# Refining a minibinder against a Vibrio N-acetyltransferase

The starting design is a 66-residue minibinder, modelled against an N-acetyltransferase family protein from Vibrio, or possibly one domain of it.

Target sequence: SLFSSTTKYQLYVATENGVLLGFACSQQYRAISAFDDTVEVTVYLAQEAKGKGLGSKLYTQLFSSIRAYGVHRVLSGVALPNDASVALHKRFGFREVGVFNEYAKKHGQYISSVWLEKAFNVESAL

Starting binder sequence: MEVFLVSNILDGEALLAALYRSVDSFKNPPRYRRRLDRIARSGDARDMDDAVDVLMEMEEENEFQQ

Folding the sequences together gives this model.
């Protein structure tokens, strides 16, 4: 998906001494106009960057930047197990919607994900 | 630590450099090095999009490693 500074689809990358620590992005949920006000977000942290508040910094930048572009709902799918990512999402106002069991296959293993939803541009600025 | 928005050719070049410095930390470094080499040689205005594609693929592969 195309990222830009002037749309709801943005990518923030974190580095330290030129080395990638992580990123967060907002992407089109579906290429159907009914979903245009919904974005899907992803946050990734390199192992050495975990536990240092970087996910919060990335999401703070991302959500602050996309606030002006008509985002109504934010969705995130988190591959399980990942208690840290689920906790991060809950801190940002996401609530669990449900789990898709073994719906993806990666490297010969079936993967479950929990999906979370955030109501965006509500009274809270978070 | 630096956090930057990826939004133009210069941001794509910075991302590409970061990917090169990080590639050995991800699964299957020779595959990704070949991809990065092709991007670097192209000198194309699309370098941002290509570098982002590599970033997303590296993340997907490593999300399920321990």

The binder's first strand pairs with a target strand, making backbone hydrogen bonds to the target's Leu11, Val13 and Thr15. Its first helix lies beside target Val13, Gly18 and Leu20, while its third covers target Phe3, Leu11, Phe23 and Tyr44. The tail reaches target Ala79 and Lys106.

The structures and all effects on binding are a prediction model's educated guesses, not measurements. Each design is made from, and compared with, the best so far, called the baseline.

## Design 1: L19K

Leu19, in the binder's first helix, only grazes target Leu20. Changing it to lysine is predicted to be severely damaging. No reliable pose emerges. So light a contact hardly explains this; the leucine may support the binder's own core.

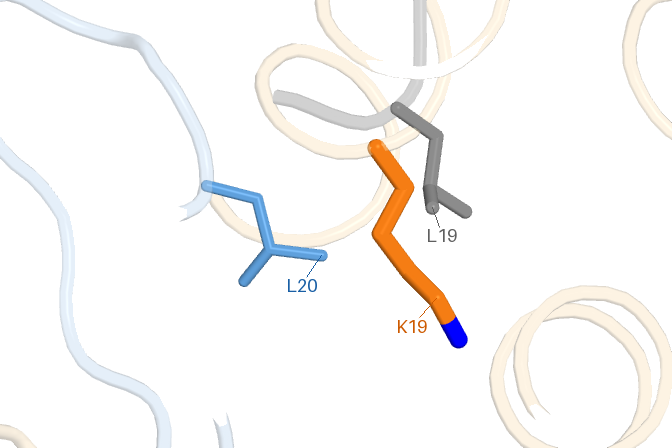
L19K beside target Leu20, with the old side chain gray, the new one orange and target residues blue. Only one of the repeated predictions is pictured each time, with dashes for its possible hydrogen bonds; the text follows the consensus of the predictions, so the two can differ.

## Design 2: S7Y/D49L/E63V

The binder's loop residue Ser7 brushes target Ser5, Asp49 in its third helix brushes target Leu2, and Glu63 in its tail rests on target Ala79. Predicted affinity falls, and the binder's placement becomes uncertain. Three probably exposed polar residues become greasier, but their effects cannot be separated.

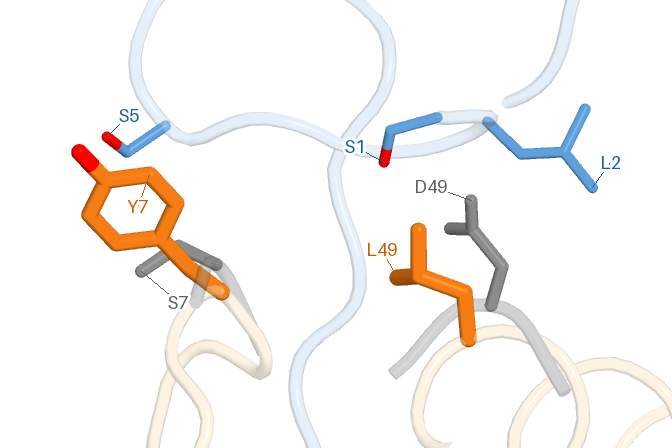
S7Y and D49L with target Ser1, Leu2 and Ser5.

## Design 3: V6A/L15R/L55K

Binder Val6 pairs with target Leu11 and touches Val13. Leu15 of the first helix also meets target Val13, and Leu55 of the third covers target Leu11, Leu20 and Phe23. These mutations are predicted to diminish binding sharply. The model finds no convincing pose, plausibly because one nonpolar contact shrinks and two become charged.

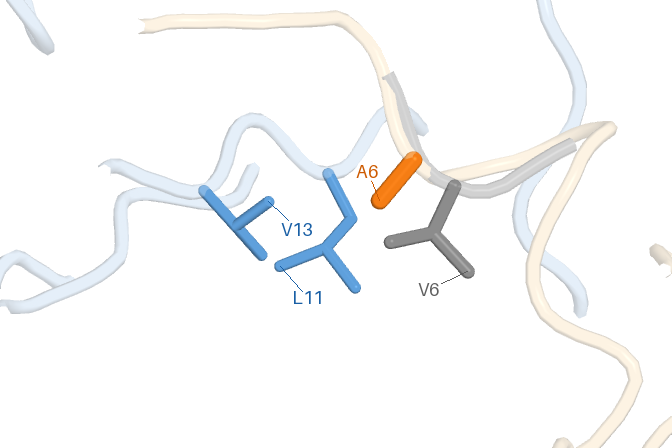
V6A with target Leu11 and Val13.

## Design 4: L55E

Binder Leu55 now changes alone, over target Leu11, Leu20 and Phe23. Glutamate is predicted to be damaging. The complex loses its defined pose, probably because burying a carboxylate here strips away its water and offers no polar partner.

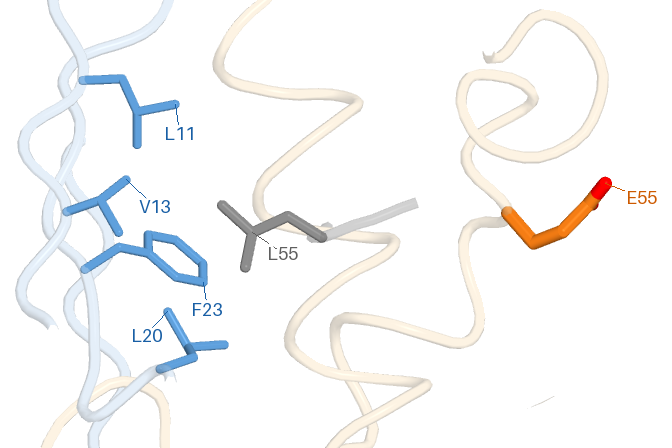
L55E laid onto the baseline pose, with target Leu11, Val13, Leu20 and Phe23.

## Design 5: D50R

Asp50, in the binder's third helix, makes no lasting target contact. The charge reversal is predicted to be tolerated. Arginine finds no partner either, suggesting the position faces solvent. The baseline is still the starting design.

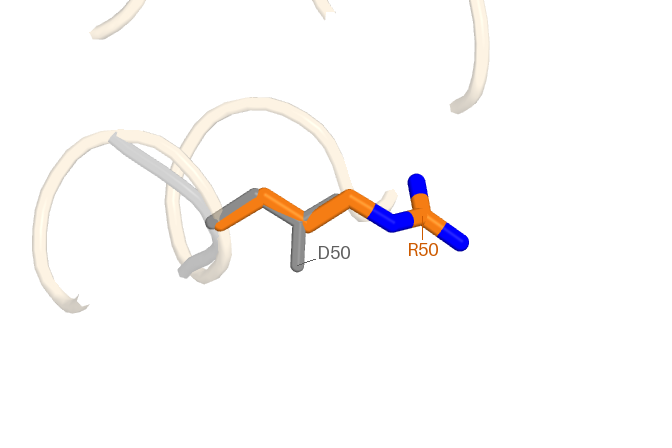
D50R, with no target residue near enough to draw.

## Design 6: S7M/L19A/F26A

Binder Ser7 and Leu19 lightly touch target Ser5 and Leu20, respectively, and the binder's loop residue Phe26 leans on target Tyr44. Predicted affinity falls steeply, with no dependable pose. Trimming two large hydrophobic residues could weaken both fold and interface, though no single mutation can be blamed.

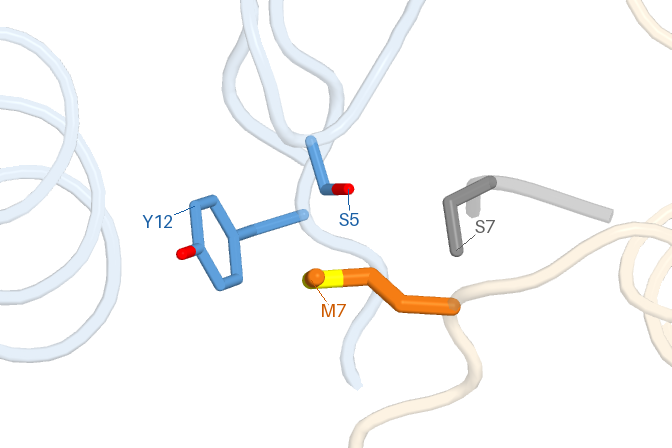
S7M laid onto the baseline pose, with target Ser5 and Tyr12.

## Design 7: F4I

Phe4, in the binder's strand, packs against target Val13 and hydrogen-bonds to its backbone. Predicted affinity holds steady with isoleucine. The pose shifts, however: Ile4 meets target Glu16, Leu21 and Leu54, and binder Leu5 replaces Glu2 in pairing with target Thr15. The strand seems to find a comparable alternative register. The baseline stays.

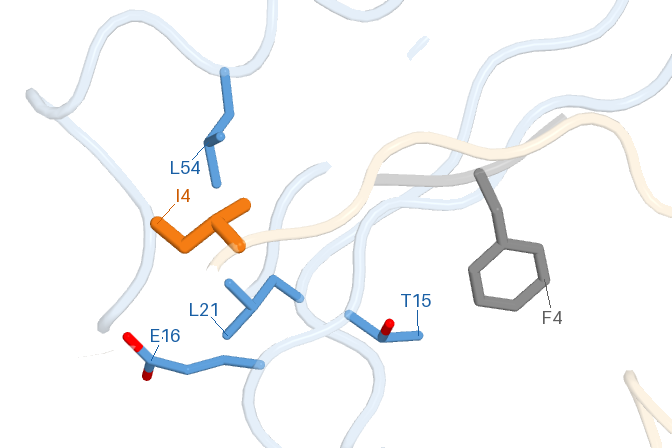
F4I with target Thr15, Glu16, Leu21 and Leu54, the old binder laid onto the new pose.

## Design 8: E2L

Glu2 of the binder's strand pairs through its backbone with target Thr15. Leucine here is predicted to diminish binding, and no trustworthy pose remains. A backbone bond does not explain a side-chain preference; perhaps this position needs to stay polar.

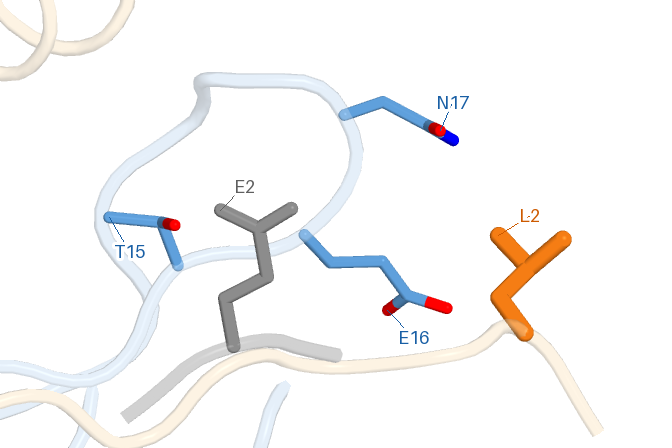
E2L laid onto the baseline pose, with target Thr15, Glu16 and Asn17.

## Design 9: F4V

Binder Phe4, the partner of target Val13, now becomes valine. This is predicted to be tolerated. Like isoleucine, valine moves to target Glu16, Leu21 and Leu54, while binder Val6 takes over Val3's contacts with target Tyr12 and Ala14. Both β-branched residues suit strands, which may ease the slide. The mutation is not kept.

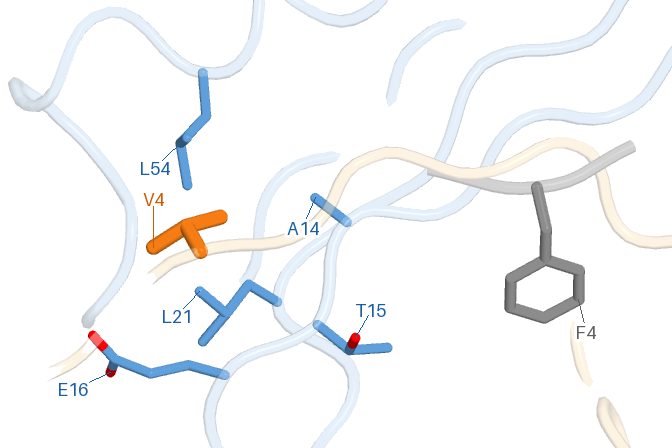
F4V with target Glu16, Leu21 and Leu54, the old binder laid onto the new pose.

## Design 10: A18V

Ala18, in the binder's first helix, only just reaches target Thr15, Gly18 and Leu20. Valine is predicted to boost binding. It packs against target Thr15 and Leu20, its two extra methyl groups apparently filling a gap. A18V enters the baseline.

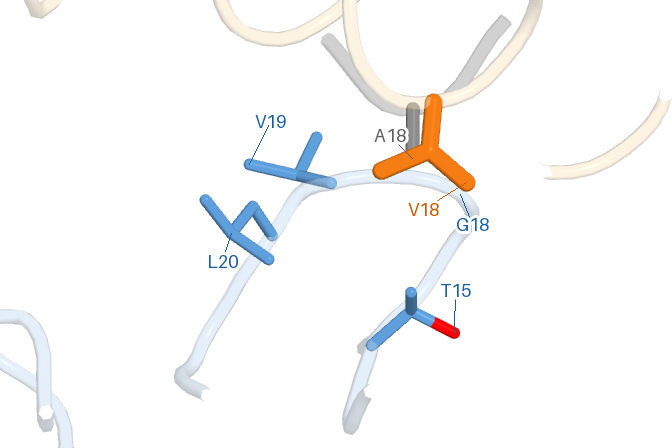
A18V with target Thr15, Gly18, Val19 and Leu20.

## Design 11: V6L/L55F/E60P

Binder Val6 pairs with target Leu11, Leu55 covers target Leu11, Leu20 and Phe23, and Glu60 now only skims target Lys106. The combination is predicted to be damaging. In a shifted pose, Leu6 moves to target Lys57, Leu58 and Gln61, Phe55 loses target Leu11, and Pro60 has no stable contact. Extra bulk or proline's disruption of the third helix could be responsible.

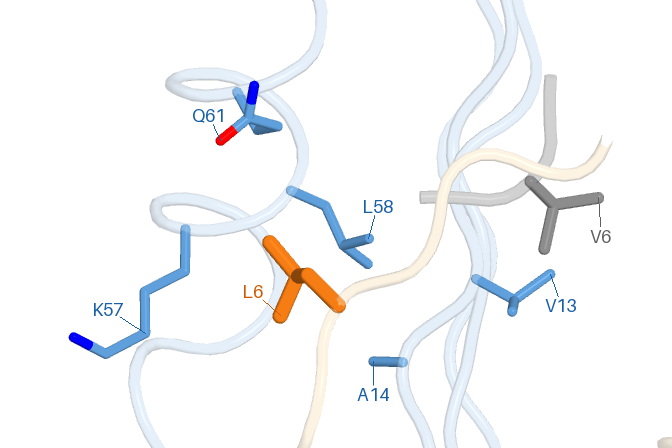
V6L with target Lys57, Leu58 and Gln61, the old binder laid onto the new pose.

## Design 12: M1H/L55D/E59M

Binder Met1 lies against target Leu54 and Lys57, Leu55 occupies its nonpolar patch, and Glu59, a helical turn later, touches target Phe23 and Tyr44. Predicted affinity falls dramatically, and the pose is unresolved. Given L55E, aspartate is a likely contributor, but the other mutations may add to the loss.

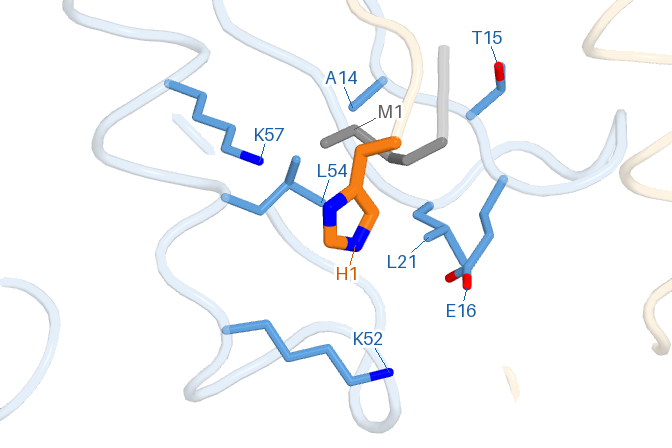
M1H with target Leu21, Leu54 and Lys57.

## Design 13: V6K/L55W/E59D

Binder Val6 starts against target Leu11, Leu55 against target Leu11, Leu20 and Phe23, and Glu59 against target Phe23 and Tyr44. This set is predicted to be highly damaging. No settled pose is available to inspect. Tryptophan may be too large, lysine is a poor match for a leucine neighbor, and aspartate is a weak helix former.

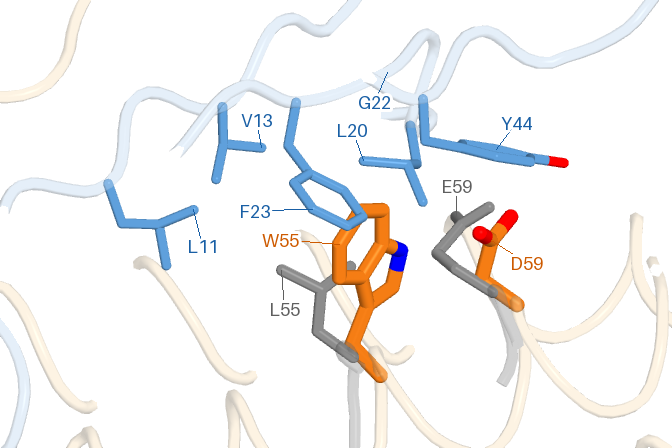
L55W and E59D laid onto the baseline pose, with target Leu11, Leu20, Phe23 and Tyr44.

## Design 14: S7N

In the current baseline, binder Ser7 rests against target Ser4 and Ser5. Asparagine leaves predicted affinity essentially unchanged. Asn7 makes a backbone hydrogen bond to target Val13, while binder Glu2 approaches the like-charged target Glu16. These effects may cancel, and the baseline keeps serine.

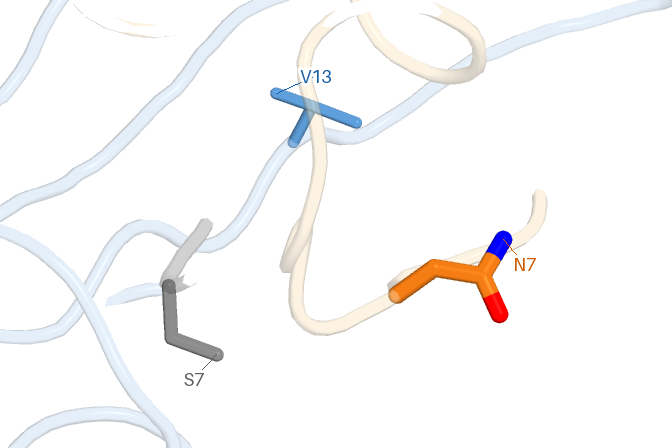
S7N with target Val13, the old binder laid onto the new pose.

## Design 15: M56F/F64P/Q65N

Met56 of the binder's third helix touches target Phe3 and Phe23. In the tail, Phe64 contacts target Lys106 and Ile111, and Gln65 has no regular partner. Predicted affinity rises. Phe56 retains both aromatic neighbors and adds target Cys25, Pro64 makes only glancing contacts, and Asn65 forms a backbone hydrogen bond with target Asn82. Binder Glu63 also gains target Tyr44. Aromatic packing or a better-placed tail could explain the gain, and all three mutations join the baseline.

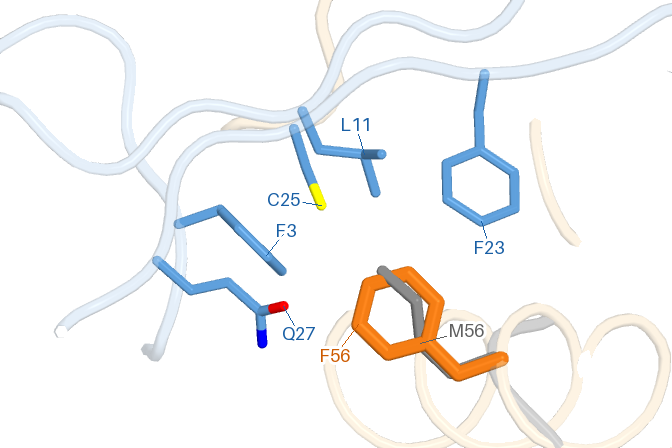
M56F with target Phe3, Leu11, Phe23, Cys25 and Gln27.

## Design 16: E59A

Binder Glu59 holds a charged side chain against target Phe23 and Tyr44. Alanine is predicted to be advantageous. Ala59 keeps both contacts, probably sparing the cost of burying a charge while stabilizing the helix. The pose also shifts: binder Val3 trades target Tyr12 for Glu16, and binder Phe4 reaches target Leu54 and Lys57. E59A is carried forward.

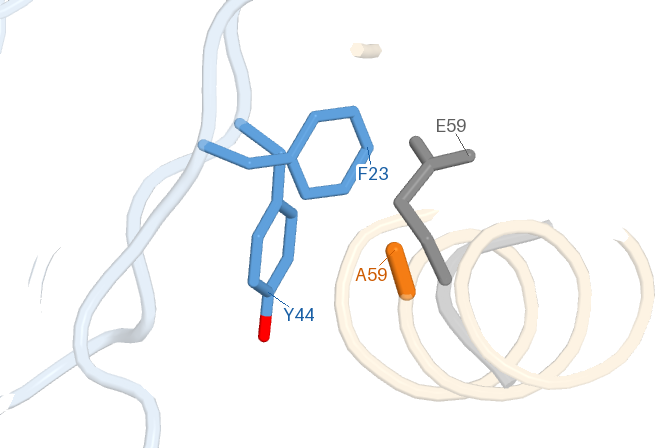
E59A with target Phe23 and Tyr44.

## Design 17: V18N/R21Y/F56N

Binder Val18 sits on target Thr15 and Leu20, Arg21 on target Gly18, and Phe56 on target Phe23, Cys25 and Gln27. The mutations are predicted to diminish binding greatly. Tyr21 keeps its contact, but both asparagines barely reach the target. Losing two nonpolar contacts is the likeliest explanation, although neither is tested alone.

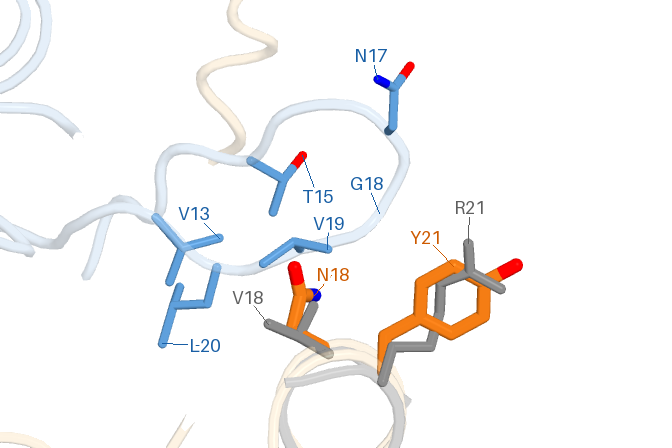
V18N and R21Y with target Thr15, Asn17, Gly18 and Leu20.

## Design 18: F26V/E60Q/N65K

Binder Phe26 bridges target Leu20 and Tyr44, Glu60 touches target Lys106, and Asn65 has its backbone bond with target Asn82. Predicted affinity falls. Val26 and Lys65 hold no consistent contacts, and Gln60 only brushes target Lys106. Lost aromatic reach, weaker charge attraction and a looser tail could each contribute.

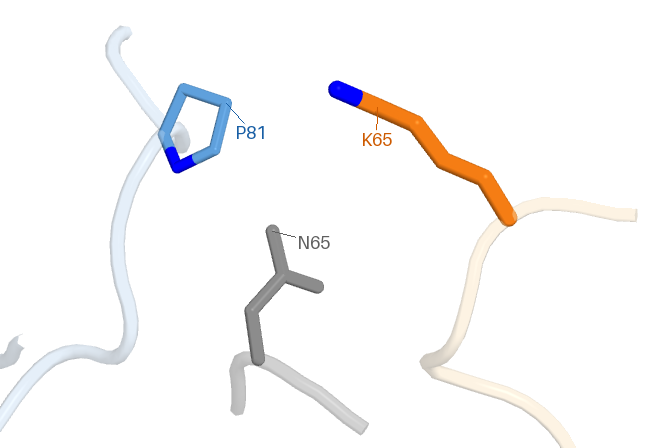
N65K with target Pro81, the old binder laid onto the new pose.

## Design 19: V3I

Val3, in the binder's shifted strand, now contacts target Glu16. Isoleucine is predicted to boost binding. Ile3 nestles among target Tyr12, Ala14, Lys57 and Leu58, and the original pairing returns, binder Glu2 with target Thr15 and binder Phe4 with target Val13. The extra carbon probably fills this pocket better and anchors that register. V3I is kept.

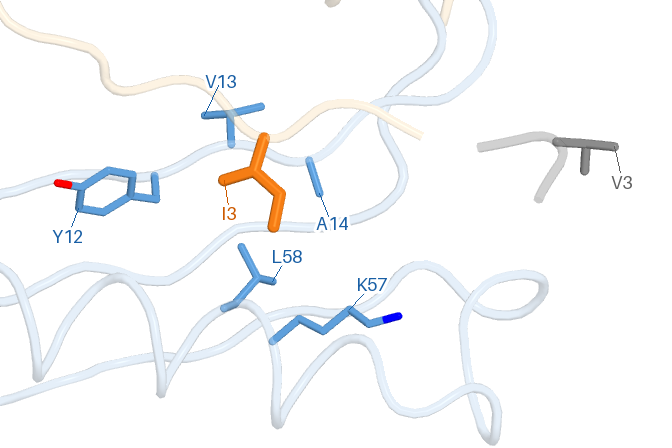
V3I with target Tyr12, Ala14, Lys57 and Leu58, the old binder laid onto the new pose.

## What the target wants from a binder

Design 19 is the best overall, carrying V3I/A18V/M56F/E59A/F64P/Q65N. Its interface is confidently modelled, and its predicted affinity is far above that of the start.

Final binder sequence: MEIFLVSNILDGEALLAVLYRSVDSFKNPPRYRRRLDRIARSGDARDMDDAVDVLFEMAEENEPNQ

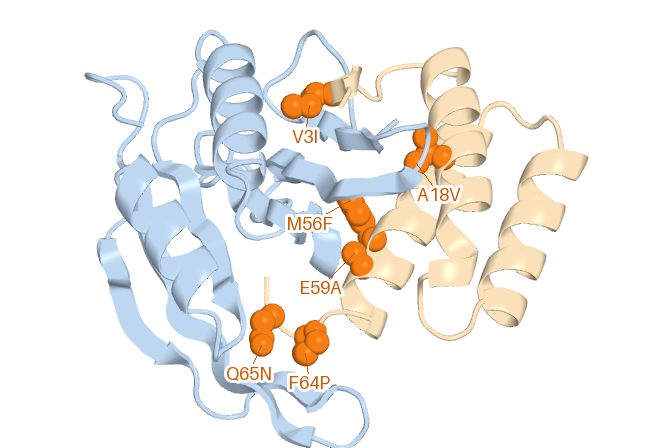
The final complex, with the target pale blue, the binder pale orange and side chains that differ from the start as orange spheres.

The predictions favor a binder strand paired with target Leu11, Val13 and Thr15, with isoleucine at binder position 3 reaching toward target Tyr12 and Leu58. Binder position 4 accepts smaller hydrophobic residues, though the strand then slides. In the first helix, valine at 18 suits the space by target Thr15 and Leu20.

Over the nonpolar face formed by target Phe3, Leu11, Leu20, Phe23 and Tyr44, the predictions favor leucine at binder position 55 and small, uncharged alanine at 59. Phenylalanines at 26 and 56, and the tail's Pro64 and Asn65, also appear suitable, but that evidence comes only from combined mutations.

The changes predicted to be worth avoiding are a charge at binder position 55, lysine at 19 and leucine at 2. More tentatively, the same goes for bulky aromatics at 55, proline within the third helix, and polar residues at 18 and 56.